# Minibinder variants against a GNAT family acetyltransferase

The target is a GNAT family acetyltransferase from Alphaproteobacteria.

Target sequence: MPEVMVLPELTATPIAGSDPALAEALAAAHLPTEDLADPGRYFFVFSDASGAICGFGGYELPGGHALIRSMVVPETARGRGLGSAILAALLDKVTAAGAREAWLFTKHAAPFFSHRGFRARARYEVPPPVLATKQASSVCPITAVVMSRPLPV

Starting binder sequence: DMEEEMIEMLKEIAKILEEMLEEIYKKFGFNSPEAKAFRPFVYAQLIIVNRLDKRYKERKRQQ

Predicted structure:
């Protein structure tokens, strides 16, 4: 059917960092799982209208800055706009929490985030509270790109 | 100007320290005593450069 494609509407359901489904999805994507149970982490499972799980994502608020993390979209779901929908939902959540900017670290998805308003930053540009997080300390400077974007006030 | 030159030198030092830390990770491991000993110097330099660069740019924007 030749409809105009729109971003899927997803339901974000909070989950505990200790939820095994989260750790399993992150491990399958080769993403860090060491700090999921630490305080100050906010994770979600994203579902479509049928209740099918479409992905996971989360954030931290170090020093009031938003750090987007742990985004996973199934490979078979690529091209459906799921990553964009999950990111939009996370950005809405951190904006509502009062963040003025969103930060992230990525090894493989810099082009995806660039198309969604993020730009690469040097590590000296990273706010110290973000730099001190386990996410920041678990990535290699050579293999990971740090990116940021502004958020609505 | 001399302040801008100083900040650029500190950025270069930060880059060198980041590269050294990466080599330490490769040789000894992320959780090695060597990495744990060196990491604070790299992070301290990054924080200092962040603070100085941000203040310098703010002053120049107001000129």
């Amino acid at each position: 059917m030749p409809e105009v494609m729109v971003l899927p509407e997803l339901t974000a359901t909070p989950i505990a960092g200790s939820d095994p489904a989260l750790a399993e999805a992150l491990a399958a994507a080769h993403l860090p799982t060491e700090d999921l149970a630490d305080p100050g982490r906010y994770f979600f499972v994203f579902s479509d209208a049928s209740g099918a799980i479409c992905g996971f994502g989360g954030y931290e608020l170090p020093g009031g800055h938003a750090l987007i993390r742990s985004m996973v979209v199934p490979e078979t779901a690529r091209g459906r706009g799921l990553g964009s929908a999950i990111l939009a939902a996370l950005l809405d959540k951190v904006t509502a929490a009062g963040a003025r900017e969103a930060w992230l670290f990525t090894k493989h998805a810099a082009p995806f985030f660039s198309h969604r308003g993020f730009r690469a930053r040097a590590r000296y540009e990273v706010p110290p509270p973000v730099l001190a997080t386990k996410q920041a300390s678990s990535v290699c400077p050579i293999t990971a790109v740090v990116m940021s974007r502004p958020l609505p006030v | 100007d001399m302040e801008e030159e100083m900040i650029e030198m500190l950025k270069e030092i930060a880059k060198i320290l980041e590269e050294m830390l990466e080599e330490i990770y490769k040789k000894f491991g992320f959780n090695s005593p060597e990495a744990k000993a060196f990491r604070p110097f790299v992070y301290a330099q990054l924080i200092i450069v962040n603070r100085l660069d941000k203040r310098y740019k703010e002053r120049k924007r107001q000129q």

Every structure and binding outcome described here is a computational prediction rather than a measurement.

## Helix 2 and the target segment around Y124

The first variant is N to F at position 50, in binder helix 2. Predicted affinity: improved. The asparagine hydrogen-bonds to the backbone of target Y124, E125 and V126 and touches P128. Phenylalanine gives up those bonds but lies along the whole stretch from target Y124 to P128, so broader nonpolar contact probably outweighs the loss. This variant becomes the working design.

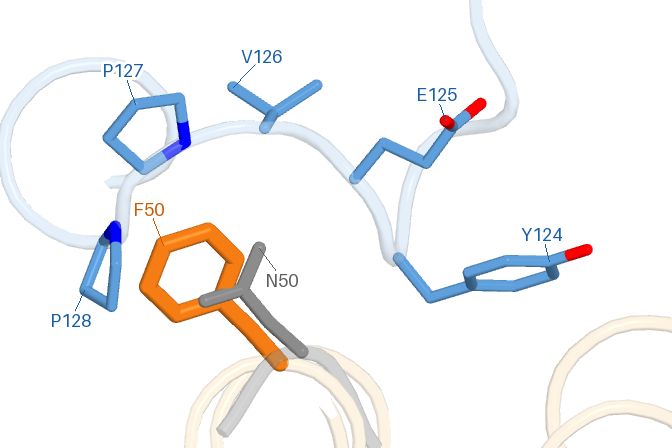
N to F at position 50 beside target Y124 to P128, with the old side chain in gray, the new one in orange and target residues in blue. These views use one predicted model apiece and draw its polar contacts as dashes; the text counts only contacts that most of the models share.

With L to A at position 46, in helix 2, we'd expect weaker binding than the working design's. Leucine reaches target R123, Y124 and L131, while alanine reaches only R123. Binder E18 gains a hydrogen bond to the target R123 backbone and binder Y25 meets target I142, but these apparently cannot replace the lost packing. L46 stays.

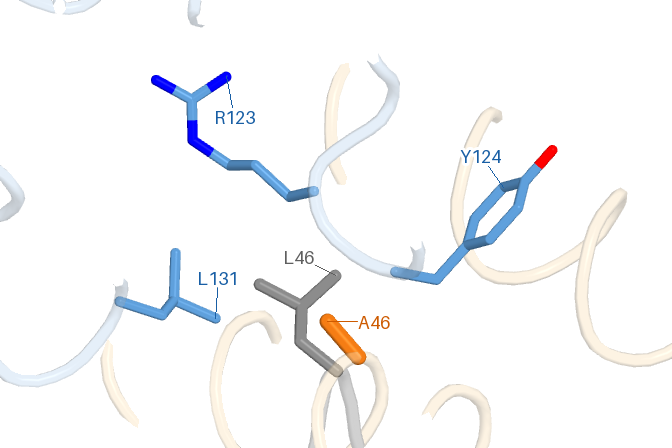
L to A at position 46, with target R123, Y124 and L131.

## Helix 1 and the target loop around I142

The change from E to D at position 22, in helix 1, seems to do nothing to predicted binding. Both side chains rest against target I142, which suggests that the shorter acid reaches far enough. The working design keeps E22.

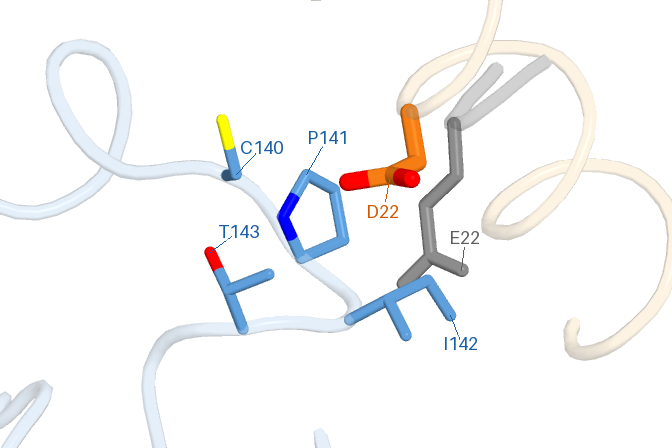
E to D at position 22, with target C140 to T143.

Y to E at position 25, in helix 1, is predicted to be favorable. Tyrosine has no lasting contact with the target, whereas glutamate sits against target I142 and hydrogen-bonds to its backbone. Binder L21 also gains contact with that residue, and binder F30 with target C140 and P141. A carboxylate is a good acceptor for a backbone NH and may hold this loop against the binder. E25 is carried forward.

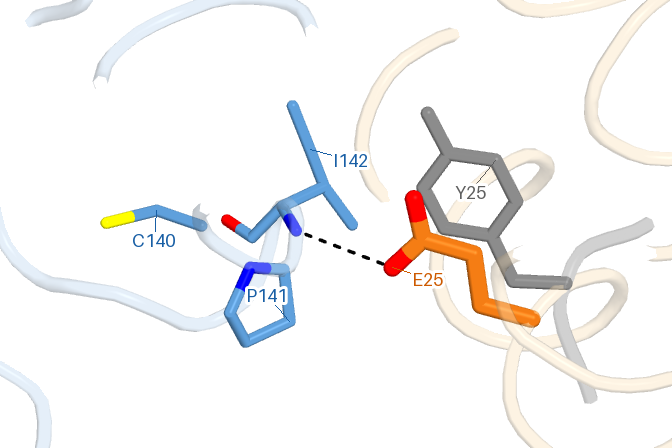
Y to E at position 25, with target C140, P141 and I142.

E to D at position 22 comes up again, now alongside binder E25. Predicted outcome: no change in affinity. Either acid touches target I142 and T143 in this background, so the extra methylene again appears unimportant. E22 stays.

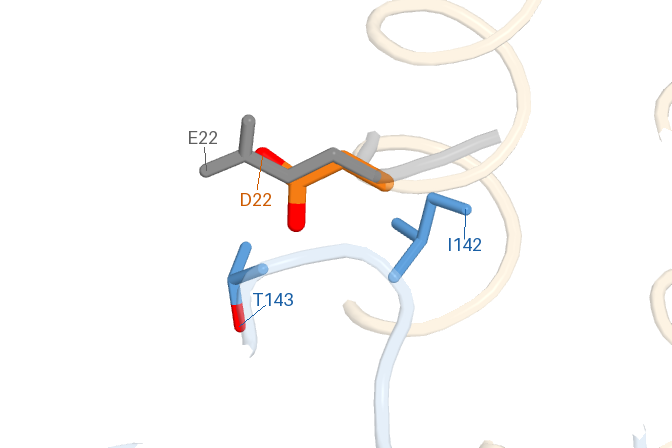
E to D at position 22, with target I142 and T143.

## Helix 2 near target P128

The variant with F to H at position 50 looks, as modelled, like neither a better nor a worse binder than the working design. Histidine hydrogen-bonds to the backbone of target Y124 and V126 and lies against Y124, E125 and P128. It loses target P127, and binder K15 loses target Y124. The polar ring plausibly trades some packing for hydrogen bonds at about equal value. F50 stays.

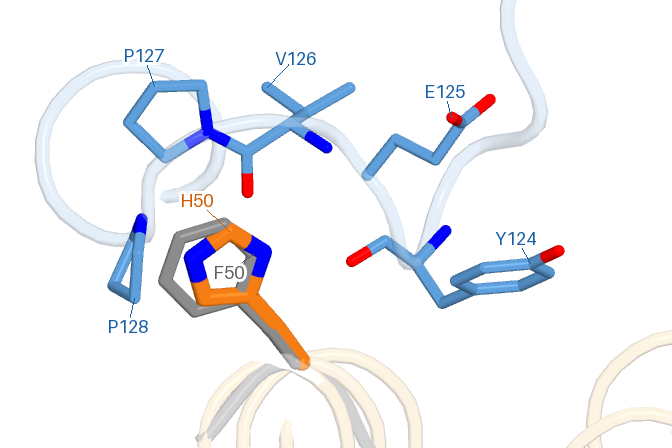
F to H at position 50, with target Y124 to P128.

For R to M at position 51, in helix 2, predicted affinity is unaltered. Arginine only grazes target P128 and methionine makes no consistent contact, so little seems to be at stake. The mutation is not kept.

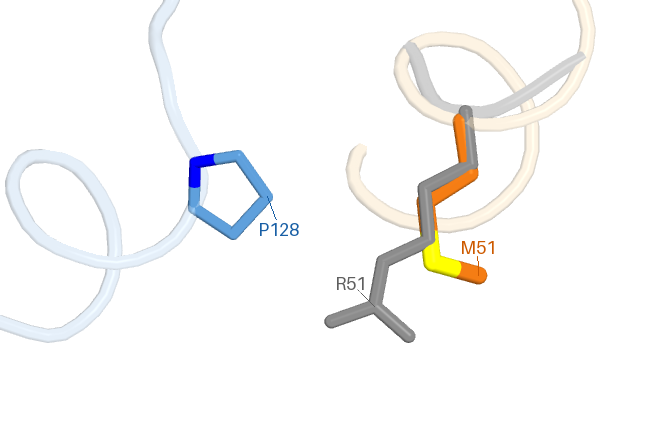
R to M at position 51, with target P128.

## The target surface from L131 to T143

With E to K at position 25, we'd expect binding to be far weaker than the working design's. Lysine loses the hydrogen bond and packing at target I142 and merely brushes V139 and P141. Binder E18 and L21 also lose target I142, and binder E22 loses target T143. Lysine's charged amine cannot accept a hydrogen bond, which supports reading glutamate as an anchor for this loop. E25 stays.

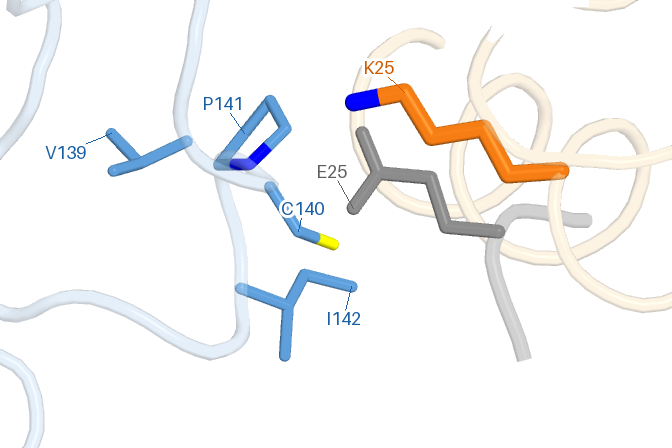
E to K at position 25, with target V139 to I142.

The change from Y to F at position 43, in helix 2, seems to help predicted binding. Both rings contact target L131, A136, S137 and I142, and removing the hydroxyl removes a hydrogen bond to the A136 backbone. The contacts alone do not explain the gain; perhaps stripping water from the hydroxyl costs more than its bond repays. F43 joins the working design.

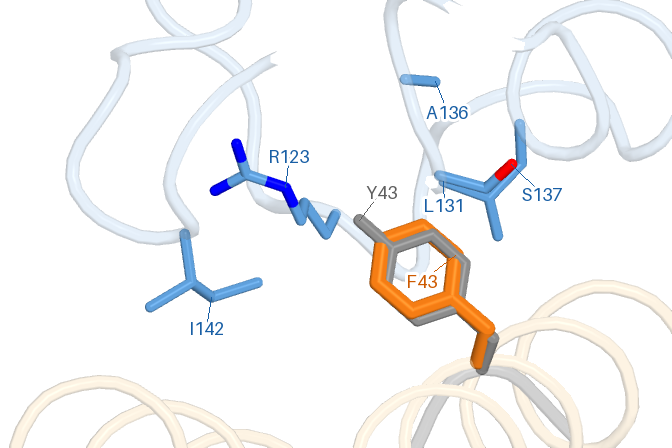
Y to F at position 43, with target R123, L131, A136, S137 and I142.

## Both helices at target R123 and Y124

One variant combines K to E at position 15 and E to R at position 18, in helix 1, with F to L at position 43 and F to A at position 50, in helix 2. The set is predicted to be strongly unfavorable.

Binder position 15 still touches target Y124. Binder R18 keeps target I142 but loses glutamate's salt bridge to target R123. Binder L43 retains only target S137, and binder A50 only target Y124 and P128. Elsewhere, binder L46 loses target Y124 and L131 and binder E22 loses target I142, although binder I47 gains target L131. Losing a charge pair and two rings is a plausible cause, but the mutations' shares cannot be separated. None is kept.

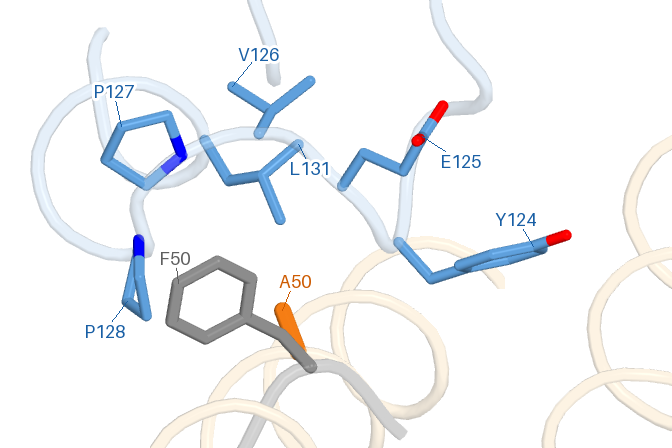
F to A at position 50, one of this variant's mutations, with target Y124 to P128 and L131.

Next is E to F at position 18 alone. Predicted outcome: a large loss of affinity. Phenylalanine touches target R123 but cannot form the salt bridge, and it no longer reaches I142. Binder L21 loses target I142, binder E22 loses target T143, and binder E25 loses its hydrogen bond to the target backbone. The charge pair may therefore help position helix 1 as a whole. E18 stays.

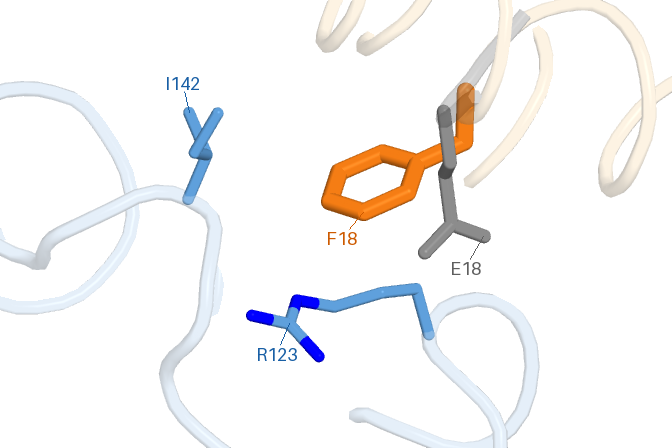
E to F at position 18, with target R123 and I142.

The variant with L to D at position 46 looks, in prediction, like a far worse binder than the working design. Leucine nestles among target R123, Y124 and L131, but with aspartate the binder cannot be placed reliably, so its contacts are unknown. Together with the alanine result, this suggests that the site needs nonpolar bulk despite the nearby arginine. L46 stays.

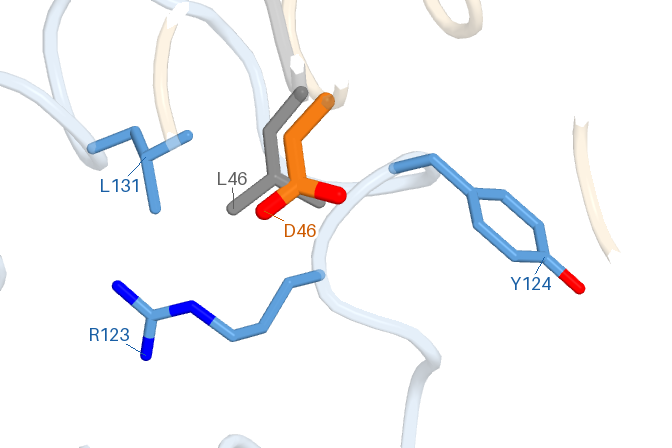
L to D at position 46, with target R123, Y124 and L131.

For K to R at position 11, in helix 1, predicted affinity is compromised. Both residues are positively charged and lean on target Y124, so the contacts leave the loss unexplained. K11 stays.

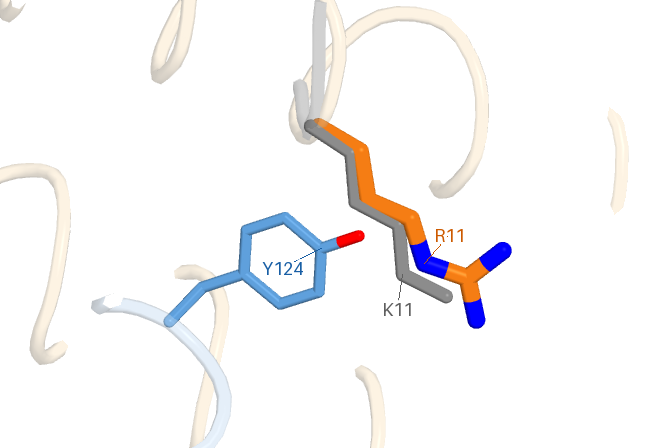
K to R at position 11, with target Y124.

## The binder loop and the surroundings of the interface

With P to A at position 40, we'd expect stronger binding than the working design's. Neither residue keeps in contact with the target. The position lies in helix 2, where proline lacks the backbone NH used in helical hydrogen bonding, so alanine may steady the helix carrying binder F43, L46 and F50. A40 is carried forward.

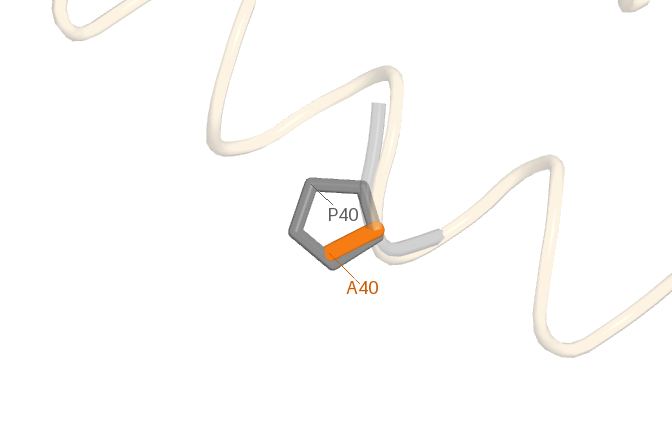
P to A at position 40, with no target residue close enough to draw.

The change from M to K at position 9, in helix 1, seems to hurt predicted binding. Neither side chain engages the target, and a new contact between binder R51 and target P128 does not explain the decline. Replacing a nonpolar residue with a charged one might disturb the binder's own packing. M9 stays.

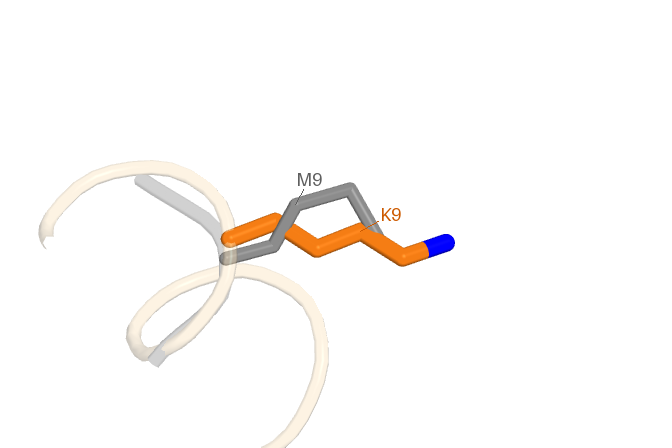
M to K at position 9, with no target residue close enough to draw.

Another variant combines K to L at position 15 in helix 1, F to L at position 30 in the loop, and A to S at position 37 and Q to R at position 62 in helix 2. The set is predicted to be favorable.

Binder L15 keeps the contact with target Y124. Binder L30 holds target C140 and P141 but gives up S138 and V139. Binder positions 37 and 62 have no stable target contact before or after. Binder E25 gains target P141 and binder R39 gains target S137, which may reflect a closer fit, though no single mutation can be credited. All four are kept.

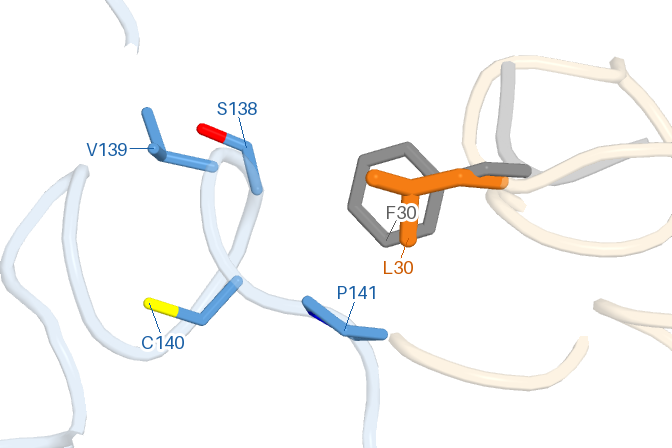
F to L at position 30, one of this variant's mutations, with target S138 to P141.

## The whole interface

This last working design is the best overall. It is predicted to bind far better than the starting binder, and its interface is modelled with confidence.

Final binder sequence: DMEEEMIEMLKEIALILEEMLEEIEKKFGLNSPEAKSFRAFVFAQLIIVFRLDKRYKERKRRQ

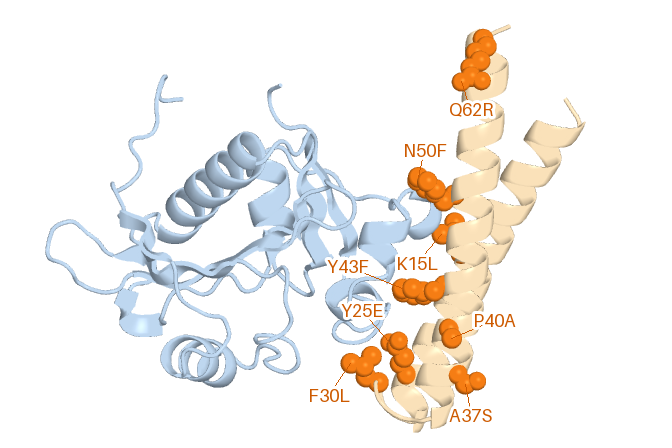
The final complex, with the target in pale blue, the binder in pale orange and side chains that differ from the start as orange spheres.

On binder helix 2, the predictions favor a largely nonpolar face. They prefer phenylalanine over tyrosine at position 43, against target L131, A136 and S137, and leucine at position 46, against target R123, Y124 and L131. Position 50 suits a ring along target Y124 to P128, with phenylalanine and histidine about equal.

On binder helix 1, they favor two acids: E18 for the salt bridge to target R123, and E25 for the hydrogen bond to the target I142 backbone. Binder position 22 accepts either acid, and position 51 either arginine or methionine. Away from direct contact, alanine is preferred to proline at position 40.

The predictions argue against alanine or aspartate at binder position 46, giving up the acid at 18 or 25, arginine at 11 and lysine at 9.